A binder for this site on a PAS domain-containing protein from the Parcubacteria group faces a problem of mixed chemistry. A leucine-rich helix and the neighboring strands present a largely nonpolar surface, bordered by loops with charged and polar groups. Covering the former can release ordered water, while burying the latter is costly unless they find new partners. The structures and binding changes described here are a model's predictions, and none has been observed experimentally.

Target sequence: MPYRKPVPKKQLLKYLKEIKLLASGFDLLSDHVIITDSNANIMYANGAAERSTGFRVKEMIGKNPGDLWGGKMSPSFYRKMWRVIKTKKKPFVGSVRNLKKDGTAYWQKLCIVPVLDDKSGLKYFLGIEPKINGEENQNASGGD

Starting 80-residue minibinder: MMPKVLKKILEERKDILTPEEIAEVKKKYEQFKAVMKKFSSTGNKTIKAILRPVEKFIFSQFLTDEQVEMLLDELEELAK

In silico complex, binder last:
């Protein structure tokens, strides 16, 4: 089992106040929003994320989105994504195939915003999957 | 009362956007106005730096880059 270094508890507490403030705003959106630590462990998800994925927020916290609704693209897709958000520290925009908890597949536009400290160090990620009528939520069973 | 810039942009896009997409732009405008009002009282620079790319991503689904910039400037003014 590959060892994955957890984010220290003090570092998580350092951002907690900021994340709570973000949550108070993002709870108002009808778009699926999550916030993860720098290792993609979910720290926040809004109600729209429950509706779009079929997972409850309780099931999401502490998990990687790739072990839930995501992770269904090629390895090269994720290498490119990680290069953009971790190495280049720039927003990534793409389309992904997701799988709801009930097994329904759908295509979804995704934006991941890396959040940086004042020394350009990575703090956490914000992931947004907008609700768009009829186009990004097609059944992906017949596609890639 | 629809804000001036939002009304102008939706008129410019009326032949390109479906009625459903027009309604969605209006809905997201109101949602982000509420979000920005909630954040405006805090003075947190990180929050402001996050919000603009999020708004650009959302509105770019419907609008040109130029229209998005104009819309977000109005939205920021109205959220004060």
């Amino acid at each position: 089992m590959p060892y994955r270094k957890p984010v220290p508890k003090k570092q998580l507490l350092k951002y907690l106040k900021e994340i709570k403030l973000l949550a108070s705003g993002f709870d108002l959106l009808s778009d699926h929003v999550i916030i993860t630590d720098s290792n993609a462990n979910i720290m926040y998800a809004n109600g729209a994320a429950e509706r779009s994925t079929g997972f409850r927020v309780k099931e999401m916290i502490g998990k990687n989105p790739g072990d839930l609704w995501g992770g269904k693209m090629s390895p090269s897709f994720y290498r490119k994504m990680w290069r953009v958000i971790k190495t280049k520290k720039k927003p990534f925009v793409g389309s992904v195939r997701n799988l709801k908890k009930d097994g329904t597949a759908y295509w979804q536009k995704l934006c991941i915003v890396p959040v940086l400290d004042d020394k350009s160090g990575l703090k956490y990620f914000l992931g947004i999957e907008p609700k768009i009528n009829g186009e990004e939520n097609q059944n992906a069973s017949g596609g890639d | 009362m629809m804000p001036k810039v939002l009304k102008k942009i939706l008129e410019e896009r009326k032949d390109i956007l479906t009625p459903e997409e027009i309604a969605e732009v209006k809905k997201k405008y109101e949602q982000f106005k509420a979000v920005m009002k909630k954040f405006s009282s805090t003075g947190n620079k990180t929050i402001k730096a996050i919000l603009r790319p999020v708004e650009k991503f959302i509105f770019s689904q419907f609008l040109t880059d130029e229209q998005v910039e104009m819309l977000l400037d109005e939205l920021e003014e109205l959220a004060k």

The binder engages the site with its second and third helices. Each variant is compared with the baseline, the best design up to that point.

Q31->L is expected to hurt. In the binder's second helix, Q31 lies against target L29 and hydrogen-bonds to both the backbone and side chain of target S30. Leucine can make neither bond and only grazes this loop, so it apparently gives up polar recognition for little nonpolar contact.

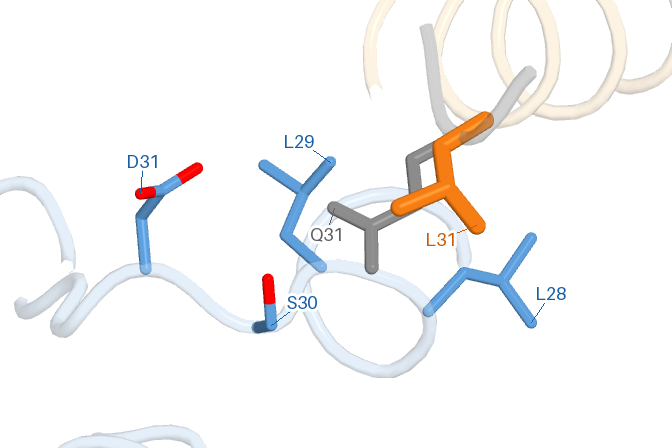
Q31->L beside target L28, L29, S30 and D31, with the old side chain gray, the new one orange and target residues blue. These views use one predicted model apiece and draw its polar contacts as dashes; only those that persist from model to model count as bonds in the text.

Computed binding goes down with Q31->E/V35->L/F57->V. Glutamate keeps the bonds to target S30 but brings negative charge near target D31, and leucine trades target L28 for F26. In the third helix, the broad ring of F57 spans target V93, K109, L110, C111, I128 and P130, of which valine reaches only C111 and P130. Repulsion and lost coverage are both plausible causes.

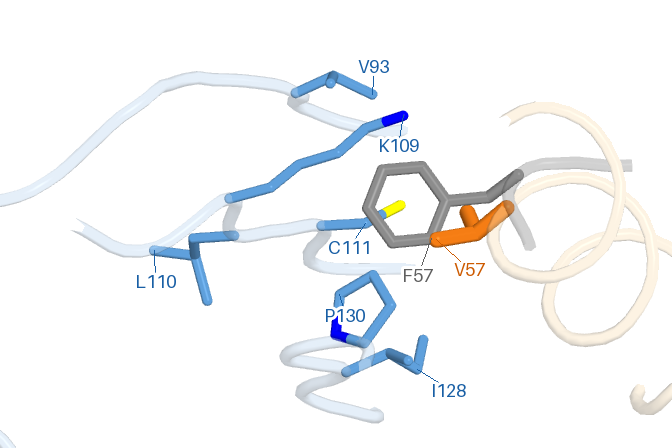
F57->V with target V93, K109, L110, C111, I128 and P130.

Q61->W gives a better predicted binder and becomes the baseline. Glutamine, in the third helix, scarcely reaches target K109 and I132, whereas the indole rests against both. Binder K28 also gains a hydrogen bond to the backbone of target K131, so the benefit may include adjustments nearby.

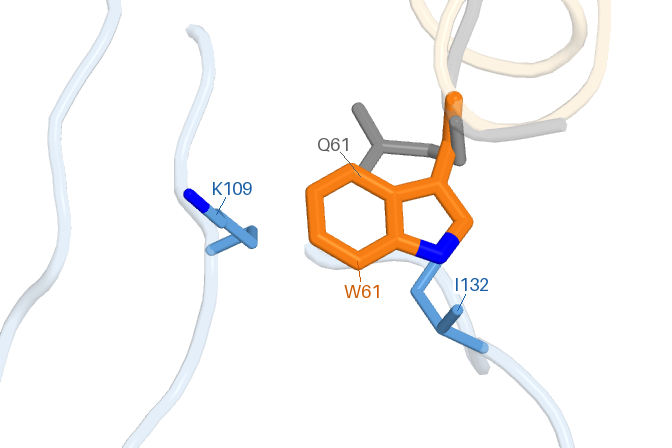
Q61->W with target K109 and I132.

E21->Q/V35->L/K38->V is predicted to be harmful. Binder position 21 remains only loosely associated with target N133, and L35 again exchanges target L28 for F26. The long K38 side chain lies against target S24, a contact that the short valine largely forfeits. Valine also favors helices less, though this variant cannot apportion the loss.

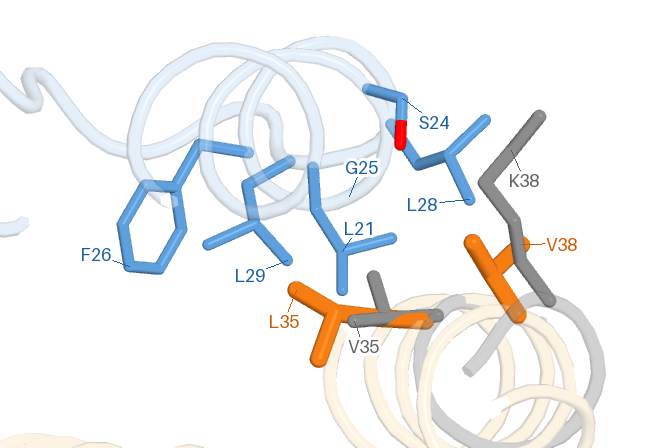
V35->L and K38->V with target L21, S24, G25, F26, L28 and L29.

With E24->W/V35->W/I58->N, computed binding drops sharply, and the model finds no dependable placement for the binder. In the baseline, E24 touches target N133, V35 sits over target G25, L28 and L29, and I58 meets target D31 and I128. An indole might crowd the space at 35, and asparagine removes nonpolar surface at 58, but neither explanation can be checked without a reliable structure.

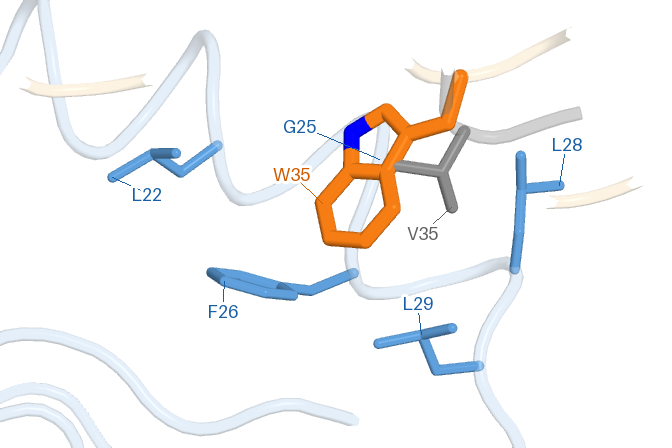
V35->W with target L22, G25, F26, L28 and L29.

N44->M is expected to hurt badly. This residue, in the loop between the binder's interface helices, goes from brushing target L21 to firm contact with it. The contacts do not explain the loss; methionine may be less compatible with the loop's shape.

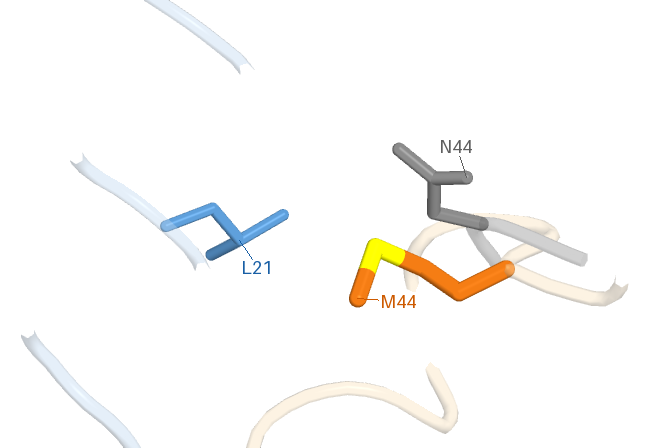
N44->M beside target L21.

On its own, V35->L is predicted to be harmless, and the baseline stays. Leucine keeps target G25 and L29 and swaps L28 for F26, apparently an even trade. The earlier losses in variants containing it therefore probably involve the accompanying substitutions.

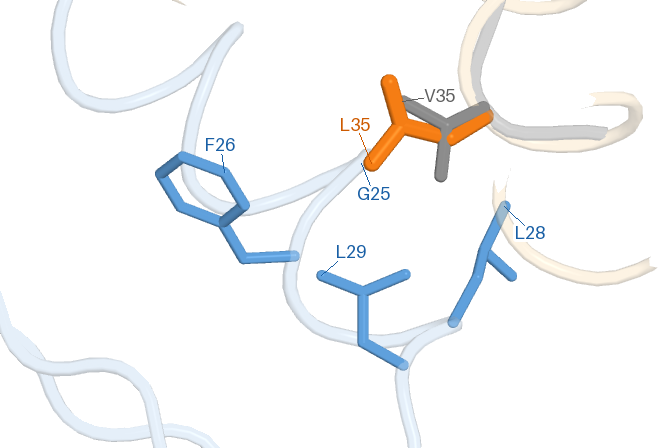
V35->L with target G25, F26, L28 and L29.

Computed binding goes up with E21->Q/T46->A/W61->N, and all three substitutions enter the baseline. Q21 now hydrogen-bonds to target N133, while A46, like the threonine before it, hardly engages target E18. N61 retains contact with target I132 and adds a hydrogen bond to target K109. Binder E24 also forms a salt bridge with target K131. Better polar pairing may account for the gain, but no single substitution can claim it.

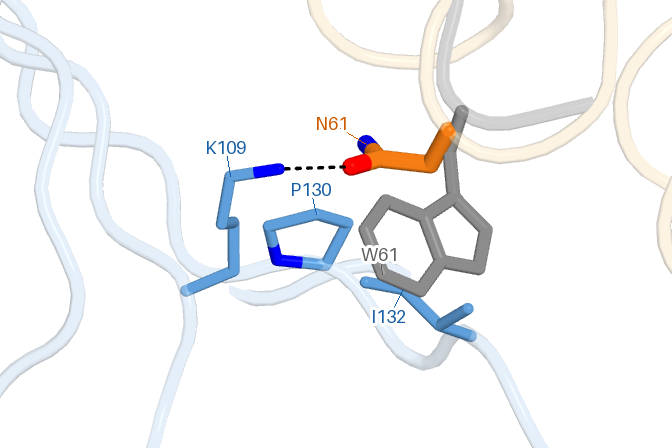
W61->N with target K109, P130 and I132.

Q21->L/K27->F/F32->L yields a much poorer predicted binder. L21 loses the hydrogen bond to target N133 and finds no lasting partner. F27 removes a positive charge near target K131 but only skims target S30, and L32 loosens the hold that phenylalanine has on target L29. Any relief of repulsion seems outweighed by these losses together.

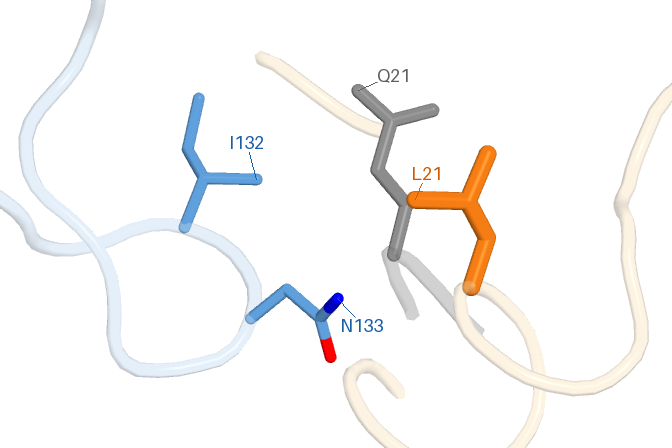
Q21->L beside target I132 and N133.

N44->D leaves computed binding essentially unchanged and is not kept. Both side chains make only glancing contact with target L21. Given the methionine result, the binder's loop may prefer a short polar residue, whether charged or neutral.

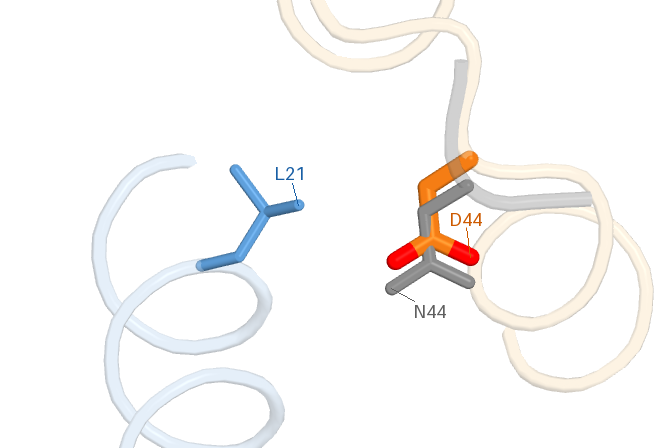
N44->D beside target L21.

I50->A is predicted to be very harmful. From the third helix, isoleucine reaches target E18, L22 and V115, bridging the target's helix and sheet. Alanine merely grazes target V113, V115 and L126, probably leaving a hydrophobic space unfilled. The distant salt bridge between binder E24 and target K131 disappears too.

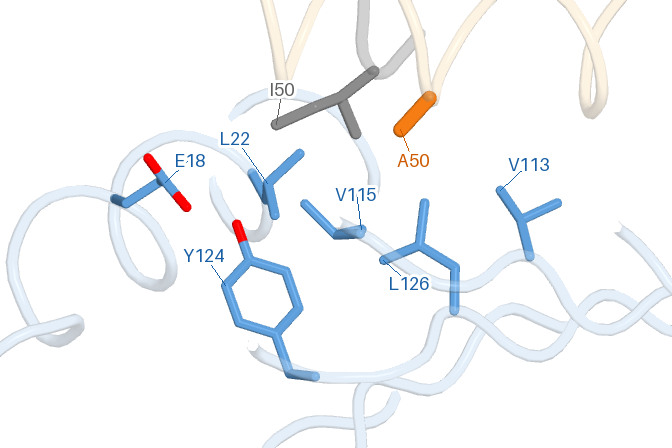
I50->A with target E18, L22, V113, V115, Y124 and L126.

Computed binding falls with P53->L. Both residues touch target V113, but in the second helix V35, F39 and T42 lose contact with target L29, L22 and L21, respectively. Although proline usually disrupts helices, here it may shape the third helix in a way that seats the second properly.

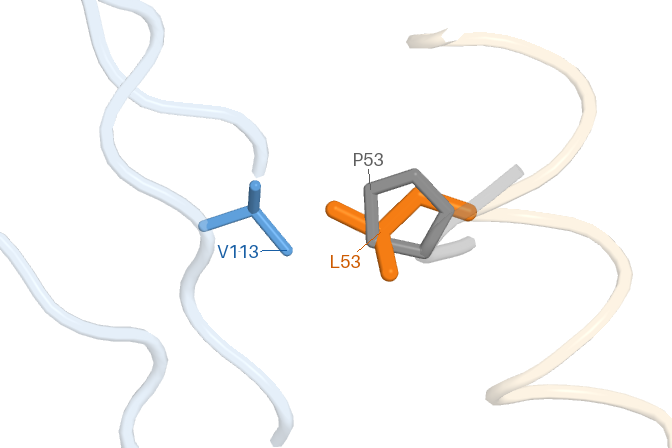
P53->L beside target V113.

E24->R/Q31->N/F39->K is expected to hurt severely. Arginine replaces the salt bridge to target K131 with a meeting of like charges. The shorter N31 bonds to the backbone of target L28 instead of S30, and K39 abandons the patch of target L21, L22 and G25 that phenylalanine covers. The binder shifts on the target, and any of these changes could contribute.

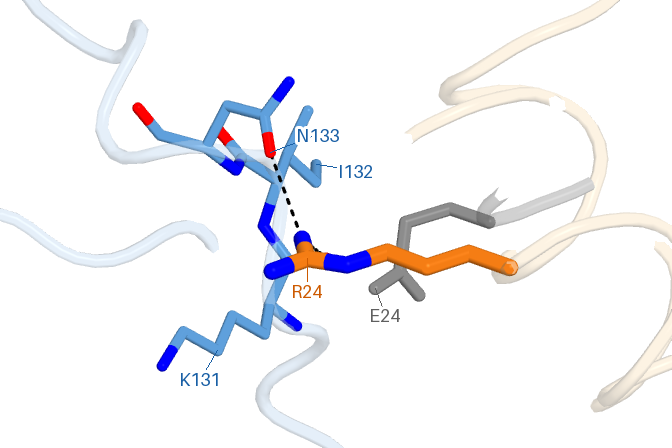
E24->R with target K131, I132 and N133.

F57->W makes a poorer predicted binder. The indole keeps target V93, K109, C111 and I128 but loses L110 and P130, and binder E24 loses its salt bridge. Since a valine-containing variant also fares worse, this surface seems matched to the size and shape of phenylalanine.

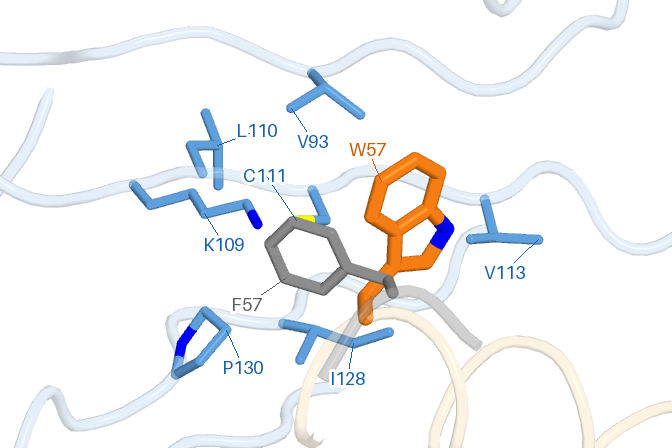
F57->W with target V93, K109, L110, C111, V113, I128 and P130.

Computed binding declines with E24->W. Tryptophan contacts target I132 and N133 and hydrogen-bonds to the backbone of target K131, but gives up the salt bridge. Binder K28 and Q31 also lose their bonds to the target backbone. The new contacts apparently fail to repay the disruption of this polar network.

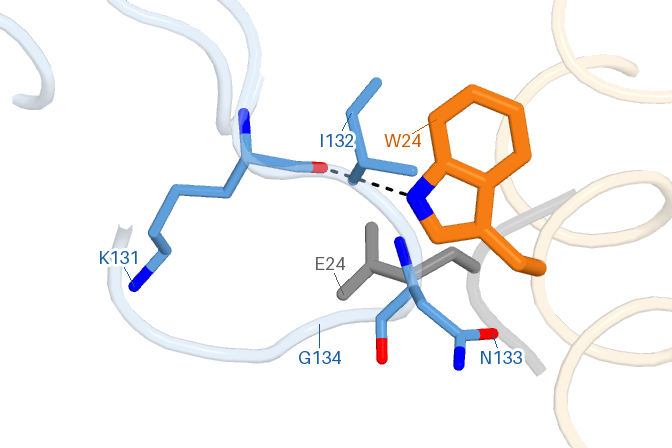
E24->W with target K131, I132, N133 and G134.

N61->Q is predicted to be harmless, and the baseline is retained. Glutamine keeps contact with target I132 but lacks the hydrogen bond to target K109. That bond thus seems dispensable, suggesting that the earlier three-substitution gain owes more to Q21, A46 or the accompanying adjustments.

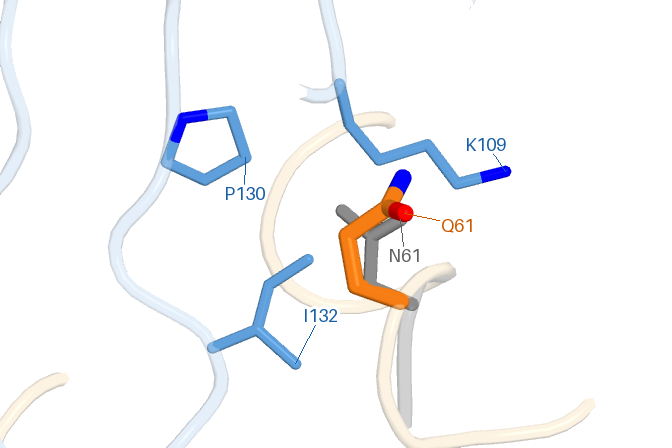
N61->Q with target K109, P130 and I132.

The best design overall carries E21->Q/T46->A/Q61->N. It is a far better predicted binder than the start, and its interface is modelled with confidence.

Final sequence: MMPKVLKKILEERKDILTPEQIAEVKKKYEQFKAVMKKFSSTGNKAIKAILRPVEKFIFSNFLTDEQVEMLLDELEELAK

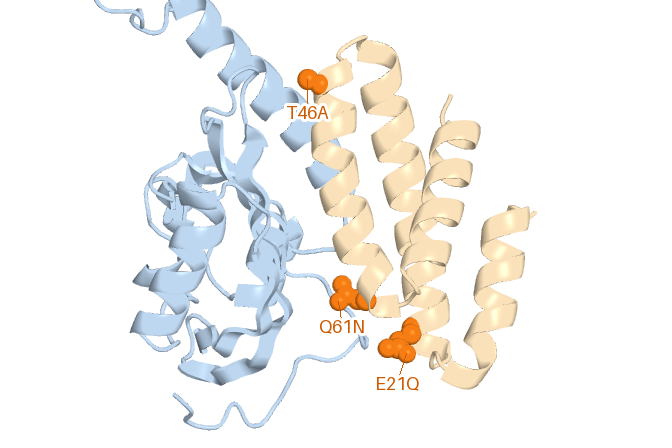
The final complex, with the target pale blue, the binder pale orange and side chains that differ from the start as orange spheres.

The predictions favor a closely fitted nonpolar center. The binder needs a substantial aliphatic residue such as I50 against target L22 and V115, and phenylalanine at 57 across the sheet. Binder position 35 accepts valine or leucine over target G25, while P53 is worth preserving. F32, F39 and I58 add nonpolar coverage, and K38 lies along target S24, although these have been changed only in combination.

At the loops, the predictions favor polar partners: binder Q31 for target S30, E24 for target K131 and, less certainly, Q21 for target N133. Binder position 61 can meet target I132 with asparagine or glutamine, and position 44 suits a short polar side chain. The changes to avoid are shrinking I50, enlarging F57, replacing the polar partners with hydrophobic residues and, probably, placing like charges beside target D31 or K131. Extra nonpolar contact alone does not ensure stronger predicted binding.